Tuning a nanobody against the antiterminator Rof

The target is the transcriptional antiterminator Rof from Pleurocapsales: MSNYTPVSCELYDHLEAIATLKQECSLTYKQENGQWAKARGKIVDVYAADGADWCKLSDDTVIRLDQIEDFESN

The starting binder is a 119-residue nanobody: QVQLVESGGGLVQPGGSLRLSCAASGFTISKAILYWVRQAPGKGPEWLSHMGRSGGRVKYTDSVKGRFTISRDNAKNTLYLQMNSLKPDDTAVYYCVALDVDNGLKEYWGQGTQVTVSS

Computed backbone of the complex, before any changes:
Amino acid sequence: MSNYTPVSCELYDHLEAIATLKQECSLTYKQENGQWAKARGKIVDVYAADGADWCKLSDDTVIRLDQIEDFESN
Amino acid sequence: QVQLVESGGGLVQPGGSLRLSCAASGFTISKAILYWVRQAPGKGPEWLSHMGRSGGRVKYTDSVKGRFTISRDNAKNTLYLQMNSLKPDDTAVYYCVALDVDNGLKEYWGQGTQVTVSS
Repeated sequence: MSNYTPVSCELYDHLEAIATLKQECSLTYKQENGQWAKARGKIVDVYAADGADWCKLSDDTVIRLDQIEDFESN
Repeated sequence: QVQLVESGGGLVQPGGSLRLSCAASGFTISKAILYWVRQAPGKGPEWLSHMGRSGGRVKYTDSVKGRFTISRDNAKNTLYLQMNSLKPDDTAVYYCVALDVDNGLKEYWGQGTQVTVSS
């Protein structure tokens, strides 16, 4: 498990707003193995666990917030 | 065909400043996540900073935070890196990288520009 550095409050709040508004979202993130990945769906939860913050998408994909490089909504 | 061309490198004294440019052709930079990466001799690449497609989501690695600023000009299709308070450890070849999210997450790399910080 790699070390977690908390993300900015602005990023956290933006993801929570997307979840609250039930907007379709596309996230680009770097997996723990260093490979780029992207996921598309609605964010169904933003939560803290195991010393880190996480988001869960409607397809059950779970992403640690510090892995997110960019996202777009609508 | 996609091209990224860096310019603005050179020799500068410690404490000096340089502004790097990366002119893009063959794609629109606002459609990519844009990065600056440097590689010093004998070391692996260091991913210094990036900017999201909207122009937000700006991040910097700790070694350059507060000294380097990423920016872009969509009208000129150009990415910039303003480098201030340069140190000898900043000596490297600097590359711009575009990650094309809508085309299979392809990485496009420039050929690099040399920055040398020395007395």

The site lies along Rof strands bearing Thr28, Trp36 to Lys38, and Glu69 to Glu72, with helices alongside. The nanobody meets it mainly through its three binding loops, CDR1, CDR2 and CDR3. Residues are numbered sequentially along each chain, not by an antibody scheme. Substitutions are always in the binder, and the residues they touch belong to Rof. All structures and binding effects here are computed, not measured.

1. Problem: Binder Gly52 in CDR2 grazes Rof's Asp70, and Leu99 in CDR3 rests against Trp36. Is G52K with L99T predicted to be tolerated without loss of affinity? Solution: No, predicted affinity falls, and the starting design stays. No reliable binding pose emerges. Lysine may crowd the interface, or threonine may cover the tryptophan less well.

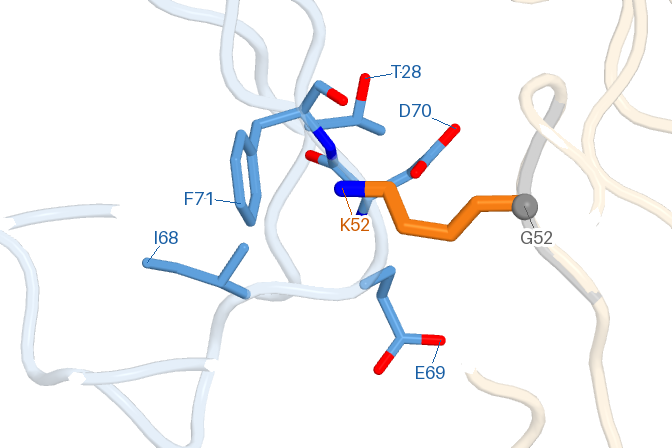
G52K laid onto the earlier pose near Rof's Glu69 and Asp70, with the old residue gray, the new one orange and target residues blue. In every panel, a dashed line is a polar contact in that particular model; the discussion ignores those that don't recur across predictions.

2. Problem: Binder Arg53 forms salt bridges with Rof's Asp70 and Glu72, while Leu105 lies against Trp36 and Ala37. Is it correct to expect R53I with L105M to outperform the starting design? Solution: Incorrect; it is predicted to underperform badly, with no dependable pose. Isoleucine cannot pair with the two acids, a plausible cost, though methionine may contribute too.

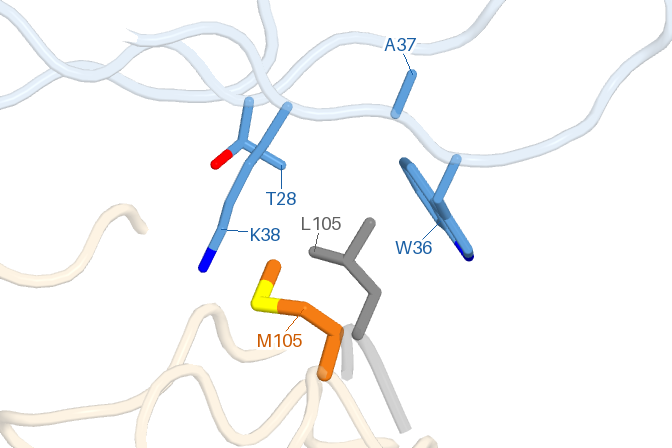
L105M laid onto the earlier pose beside Rof's Trp36, Ala37 and Lys38.

3. Problem: In CDR3, Leu99 touches Rof's Trp36, and Val101 meets Lys38 through packing and a backbone hydrogen bond. Does the L99V, V101I variant hold on more tightly in the model? Solution: Seemingly not; its predicted grip loosens greatly, and its placement is uncertain. Both substitutions keep the side chains hydrophobic, which suggests that their size and shape matter here.

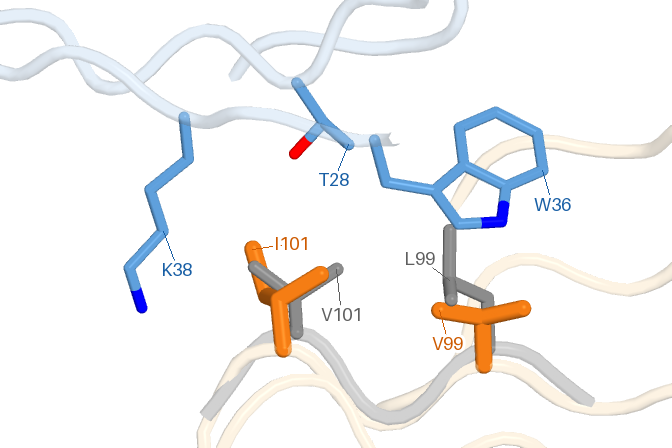
V101I and L99V on the earlier pose, with Rof's Thr28, Trp36 and Lys38.

4. Problem: Binder His50 in CDR2 lies against Rof's Glu69 and hydrogen-bonds to its backbone, Gly52 skims Asp70, and Glu107 in CDR3 touches and hydrogen-bonds to Trp36. Are H50N, G52S and E107Q tolerated without loss of predicted affinity? Solution: Yes, and it even improves greatly, so all three carry forward. Asn50 hardly reaches Glu69, Ser52 settles against Asp70, and Gln107 keeps only the packing with Trp36. Binder Tyr35 gains a hydrogen bond to Trp36 and contact with Glu69, while binder Arg53 now leans on Asp70. The loops may sit more snugly, but no single substitution can take the credit.

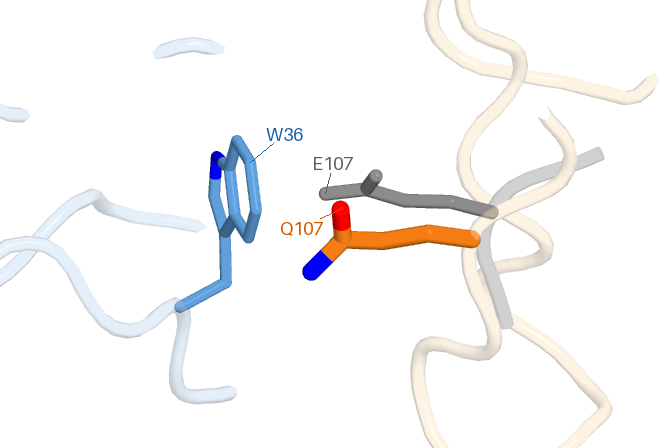
E107Q beside Rof's Trp36.

5. Problem: Tyr35 in CDR1 touches and hydrogen-bonds to Rof's Trp36 and Glu69, and binder Arg53 pairs with Asp70 and Glu72. Is it correct to expect Y35R with R53Q to outperform the best design so far? Solution: Incorrect; computed binding is far weaker, and no convincing pose appears. Removing both an aromatic bridge and a charged partner for the acids probably undermines the middle of the interface.

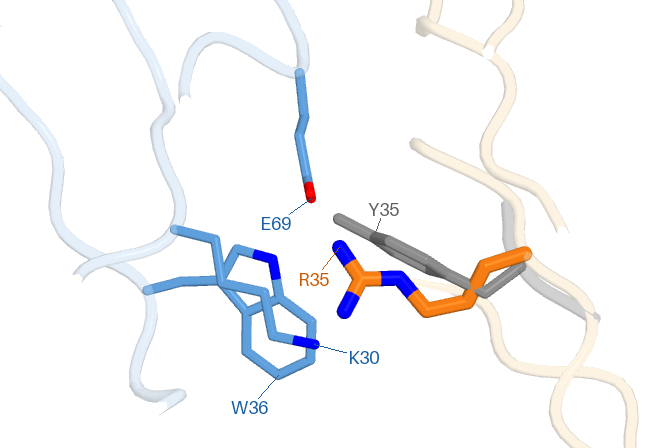
Y35R on the earlier pose among Rof's Lys30, Trp36 and Glu69.

6. Problem: Lys59 in CDR2 hydrogen-bonds to Rof's backbone at Asp66 and Ile68, while binder Leu99 contacts Trp36. Are K59D and L99M predicted to be tolerated? Solution: No, much of the modelled affinity is lost, along with a trustworthy pose. Aspartate cannot donate lysine's hydrogen bonds and may be repelled by this acidic stretch. Methionine's share is unknown.

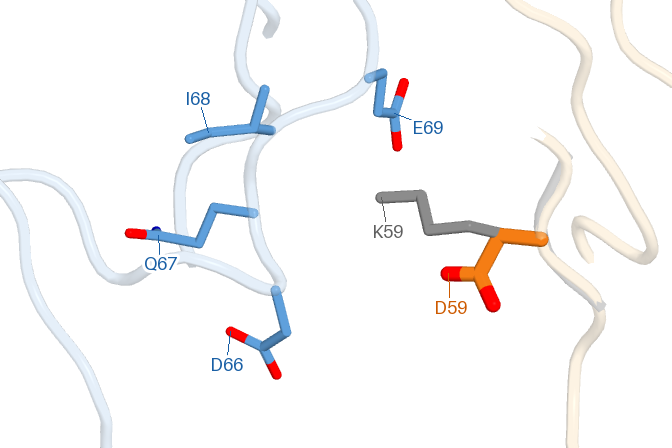
K59D on the earlier pose beside Rof's Asp66, Ile68 and Glu69.

7. Problem: Binder Tyr35 spans Rof's Trp36 and Glu69, Ser52 meets Asp70, and Leu99 flanks Trp36. Does the modelled Y35D, S52N, L99E variant hold on more tightly? Solution: Seemingly not; its predicted grip is far looser. The nanobody adopts a different pose, in which Asp35 and Glu99 form salt bridges with Rof's Lys38, Glu99 hydrogen-bonds to Ser26, and Asn52 brushes Glu72. The new charge pairs apparently cannot replace the packing around Trp36.

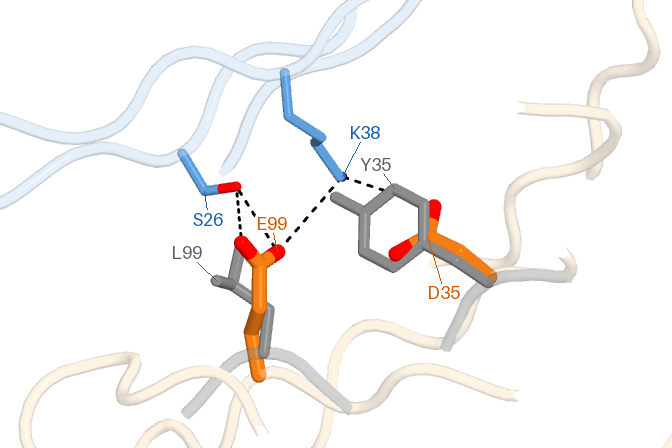
Y35D and L99E near Rof's Ser26 and Lys38, with the old binder laid onto the new pose.

8. Problem: Binder Val101 makes a backbone hydrogen bond to Rof's Lys38, and Leu105 lies across Trp36, Ala37 and Lys38. Is it correct to expect V101A with L105M to outperform the best design so far? Solution: Incorrect; it falls far behind in predicted binding and finds no settled pose. Alanine could keep a backbone bond, so altered loop shape or a poorer fit by methionine seems the likelier cause.

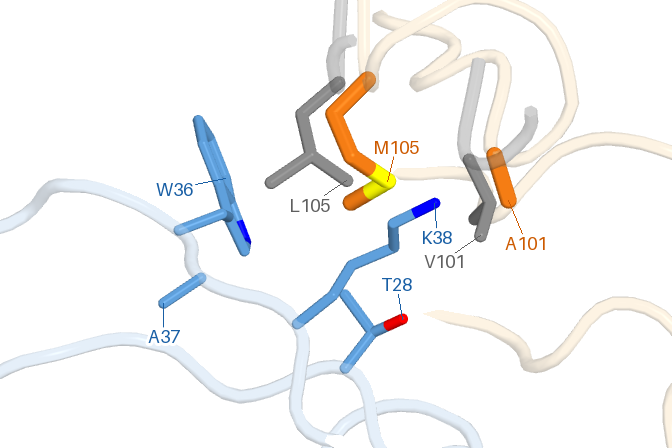
L105M and V101A on the earlier pose near Rof's Trp36, Ala37 and Lys38.

9. Problem: Ile33 in CDR1 rests on Rof's Thr28 and Asp70, while binder Asn50 grazes Glu69 and Ser52 touches Asp70. Is the I33R, N50L, S52N variant expected to hold on more tightly? Solution: Seemingly not; its computed grip weakens sharply, leaving no clear pose. Arginine might look suited to a nearby acid, but larger side chains at 33 and 52 may overcrowd Asp70.

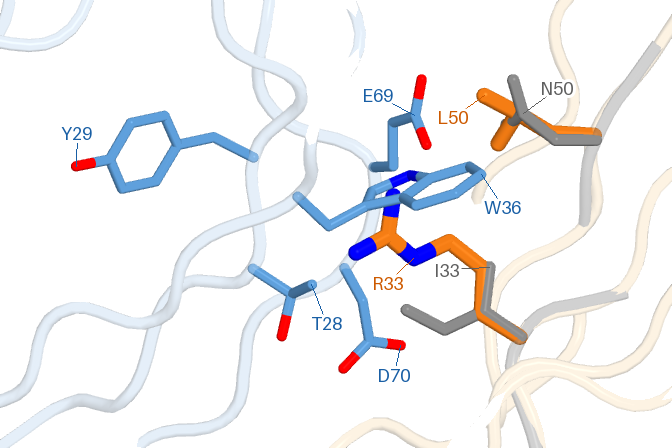
I33R and N50L on the earlier pose, with Rof's Thr28, Trp36, Glu69 and Asp70.

10. Problem: Binder Ser52 sits against Rof's Asp70, and Leu105 covers Trp36 through Lys38. Are S52G and L105Y tolerated without loss of computed affinity? Solution: No, it drops steeply, and the pose is unresolved. Returning to glycine removes serine's small contact, while tyrosine may be too bulky for leucine's place. Either could be responsible.

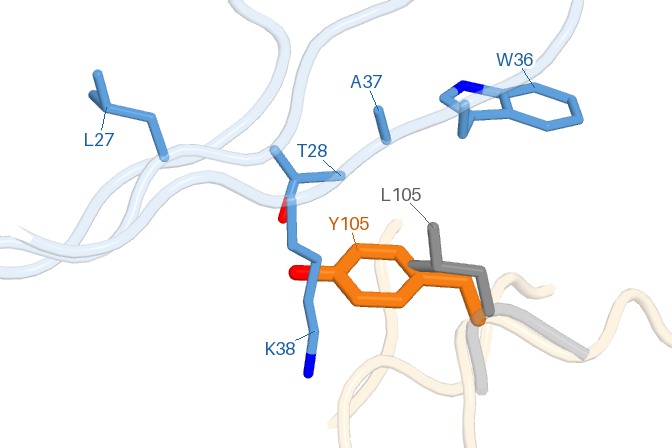
L105Y on the earlier pose near Rof's Thr28, Trp36 and Lys38.

11. Problem: Binder Tyr35 bonds to Rof's Trp36 and Glu69, whereas Ser54 in CDR2 only brushes Asp70. Is it correct to expect Y35Q with S54R to outperform the best design so far? Solution: Incorrect; predicted binding is much poorer, with no credible pose. Glutamine can hydrogen-bond but lacks tyrosine's broad ring, a likely loss, although the added arginine may also interfere.

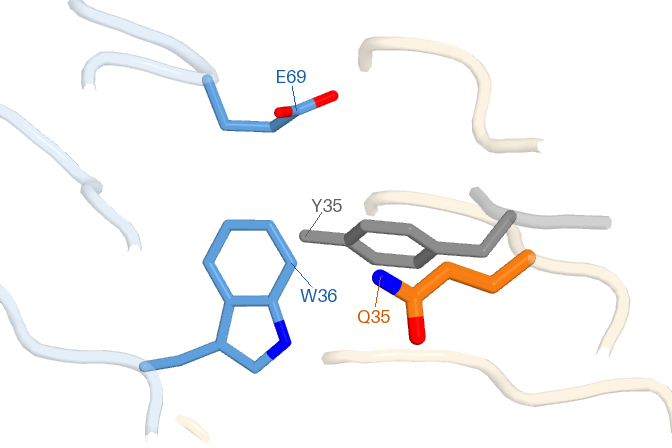
Y35Q beside Rof's Trp36 and Glu69.

12. Problem: Neither Gly56 in CDR2 nor Gly104 in CDR3 makes lasting contact with Rof. Does the G56I, G104D variant hold on more tightly in the model? Solution: Seemingly yes; predicted binding improves, and both substitutions carry forward. Ile56 nestles against Rof's Glu10, His14 and Phe71, while Asp104 finds no regular partner. Binder Arg53 adds packing with Glu72, and binder Arg57 gains contact with Glu69 and a bond to Asp66's backbone, though binder Lys59 loses its bond to Ile68. Newly buried surface at 56 is the likeliest explanation, but that substitution is not tested alone.

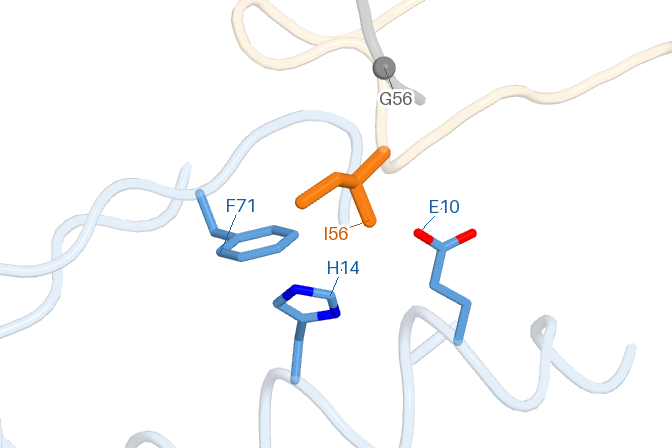
G56I with Rof's Glu10, His14 and Phe71.

13. Problem: Binder Ser52 touches Rof's Asp70 and Leu99 touches Trp36. Binder Arg57 lies along Leu11 and Glu69, bonding to the backbone of Asp66 and Ile68. Are S52R, R57K and L99V predicted to be tolerated? Solution: No, expected affinity falls a long way, and no firm pose remains. Arginine may not fit at 52, lysine offers fewer hydrogen bonds, and valine has less reach than leucine.

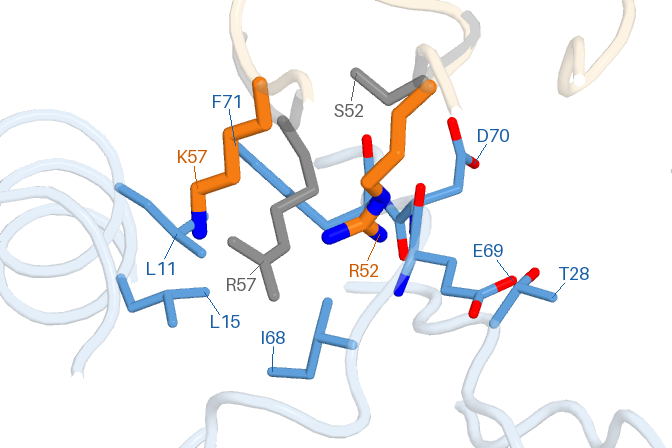
R57K and S52R on the earlier pose near Rof's Leu11, Ile68, Glu69 and Asp70.

14. Problem: Binder Tyr35 touches and hydrogen-bonds to Rof's Trp36 and Glu69, and Val101 bonds through its backbone to Lys38. Is it correct to expect Y35F with V101L to outperform the best design so far? Solution: Incorrect; it is predicted to underperform by a wide margin. Leu101 keeps the backbone bond, but Phe35 retains only packing with Trp36. Binder Trp47, Lys59 and Gln107 also lose contacts, although Ile56 and Arg57 gain some. The pattern points to tyrosine's missing hydroxyl, without clearing V101L.

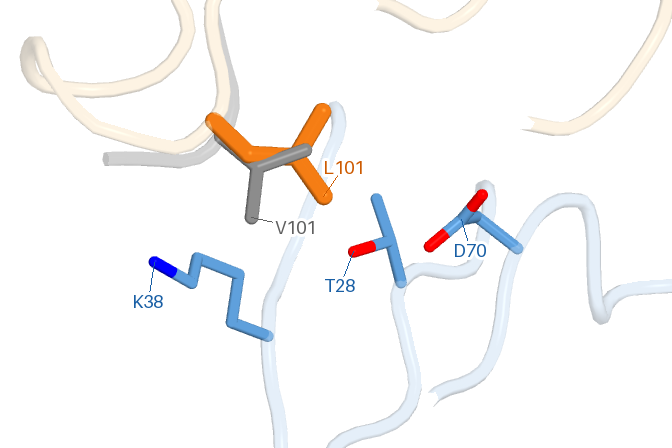
V101L near Rof's Thr28, Lys38 and Asp70.

15. Problem: Binder Asn50 scarcely reaches Rof's Glu69, and Gln107 leans on Trp36. Is the N50H, Q107L variant expected to hold on more tightly? Solution: Seemingly not; its modelled grip loosens greatly, and it cannot be placed reliably. Restoring histidine may undo the earlier snug fit, or leucine may be unsuited to a previously polar position. The contacts do not settle it.

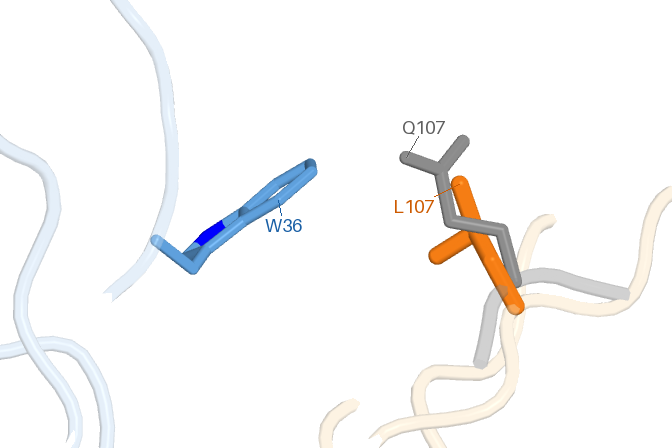
Q107L on the earlier pose beside Rof's Trp36.

16. Problem: Leu34 in CDR1 and Lys106 in CDR3 have no consistent contact with Rof. Are L34N and K106Y tolerated without loss of predicted affinity? Solution: Yes, and it even improves, so both join the best design so far. Neither new residue steadily touches Rof, and binder Gln107 loses its packing with Trp36. The contacts do not explain this gain.

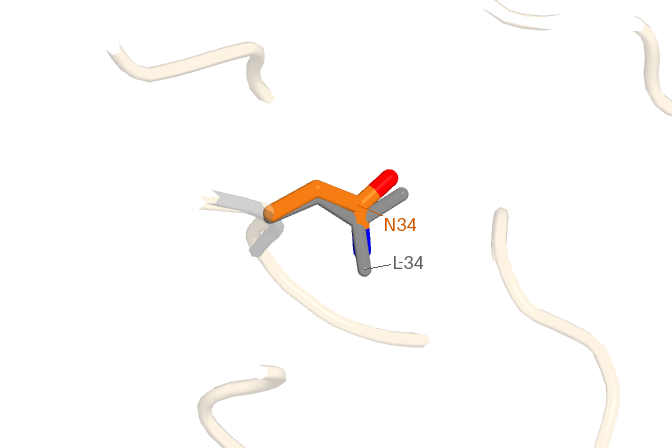
L34N, with no Rof residue close enough to be drawn.

17. Problem: Binder Asn50 skims Rof's Glu69, while Ile56 sits against Glu10, His14 and Phe71. Is it correct to expect N50A with I56L to outperform the best design so far? Solution: Incorrect; predicted binding is about on par, and the pair is not adopted. Leu56 keeps the same partners, and Ala50 has no lasting contact. This suggests that either branched hydrophobic residue serves at 56, and that Asn50 contributes little directly.

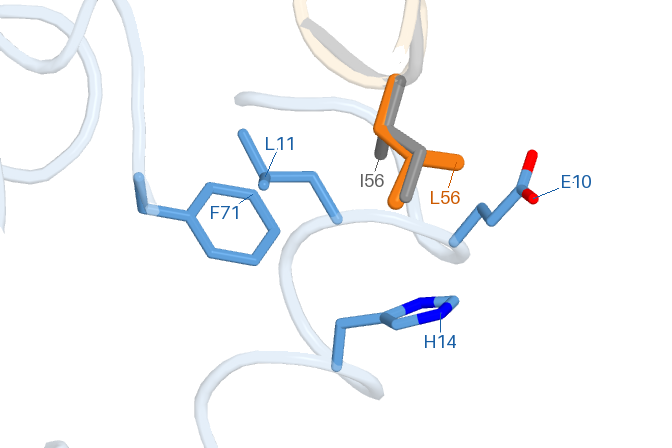
I56L with Rof's Glu10, Leu11, His14 and Phe71.

18. Problem: Binder Tyr35 links Rof's Trp36 and Glu69, and Ser52 abuts Asp70. Does the modelled Y35H, S52F variant hold on more tightly? Solution: Seemingly not; its predicted grip is much weaker. His35 loses the hydrogen bond to Trp36 and the packing with Glu69. Phe52 spreads across Rof's Ile68 to Phe71, and binder Lys59 and Leu105 gain contacts, but Ile56 leaves its patch entirely. The bulky ring may push CDR2 away there, so added contact in one place can cost it in another.

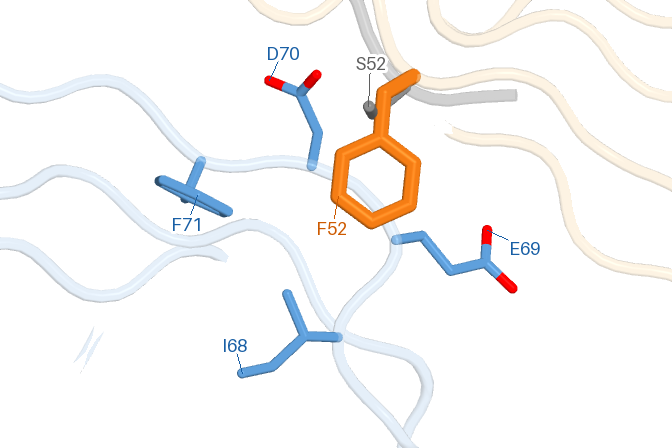
S52F beside Rof's Ile68, Glu69, Asp70 and Phe71.

19. Problem: Binder Ile33 contacts Rof's Thr28 and Asp70, and Ile56 contacts Glu10, His14 and Phe71. Are I33Y and I56E predicted to be tolerated? Solution: No, computed affinity suffers heavily, and the pose is in doubt. Tyrosine may be too large at 33, while glutamate would bring a negative charge close to Glu10 and the nonpolar Phe71.

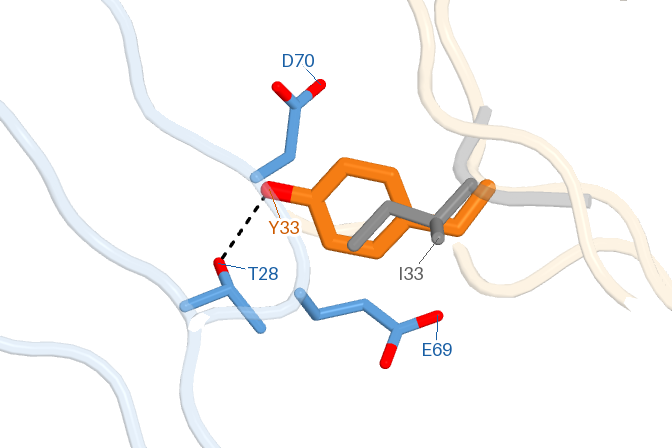
I33Y on the earlier pose near Rof's Thr28, Glu69 and Asp70.

The best design overall carries L34N, H50N, G52S, G56I, G104D, K106Y and E107Q. Its interface is modelled with confidence, and it is predicted to bind far better than the starting nanobody.

Its sequence is: QVQLVESGGGLVQPGGSLRLSCAASGFTISKAINYWVRQAPGKGPEWLSNMSRSGIRVKYTDSVKGRFTISRDNAKNTLYLQMNSLKPDDTAVYYCVALDVDNDLYQYWGQGTQVTVSS

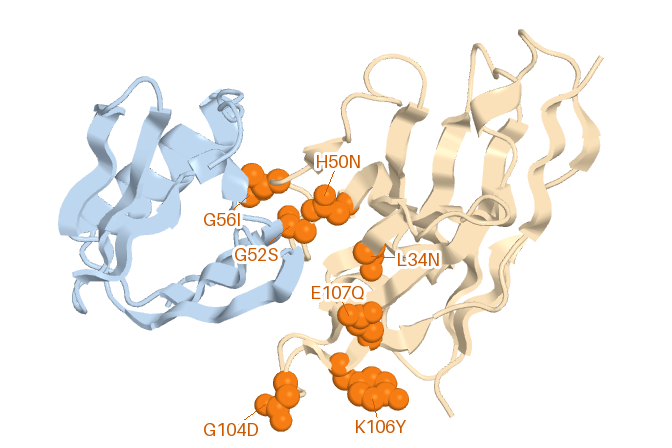
The final complex, with Rof pale blue, the nanobody pale orange and side chains that differ from the start as orange spheres.

So what does Rof want from a binder? Around its Trp36, the predictions favor a close hydrophobic fit from binder Trp47, Leu99 and Leu105, with Val101 bonding through its backbone to Rof's Lys38. They favor tyrosine at binder position 35, whose ring and hydroxyl link Rof's Trp36 and Glu69. Along the acidic stretch from Rof's Asp66 to Glu72, they favor long, positive hydrogen-bond donors: binder Arg53, Arg57 and Lys59.

Between these anchors, the favored binder has isoleucine at 33, a modest asparagine or alanine at 50, and a small serine at 52. Isoleucine or leucine at 56 extends the interface to Rof's Glu10, His14 and Phe71.

Because the substitutions come in groups, each lesson about a single position is an inference. Still, the predictions argue against added bulk at binder positions 33 and 52, acids at 56 and 59, and replacing Tyr35 or Arg53. They also discourage reshaping Leu99, Val101 or Leu105, even with similar hydrophobic residues.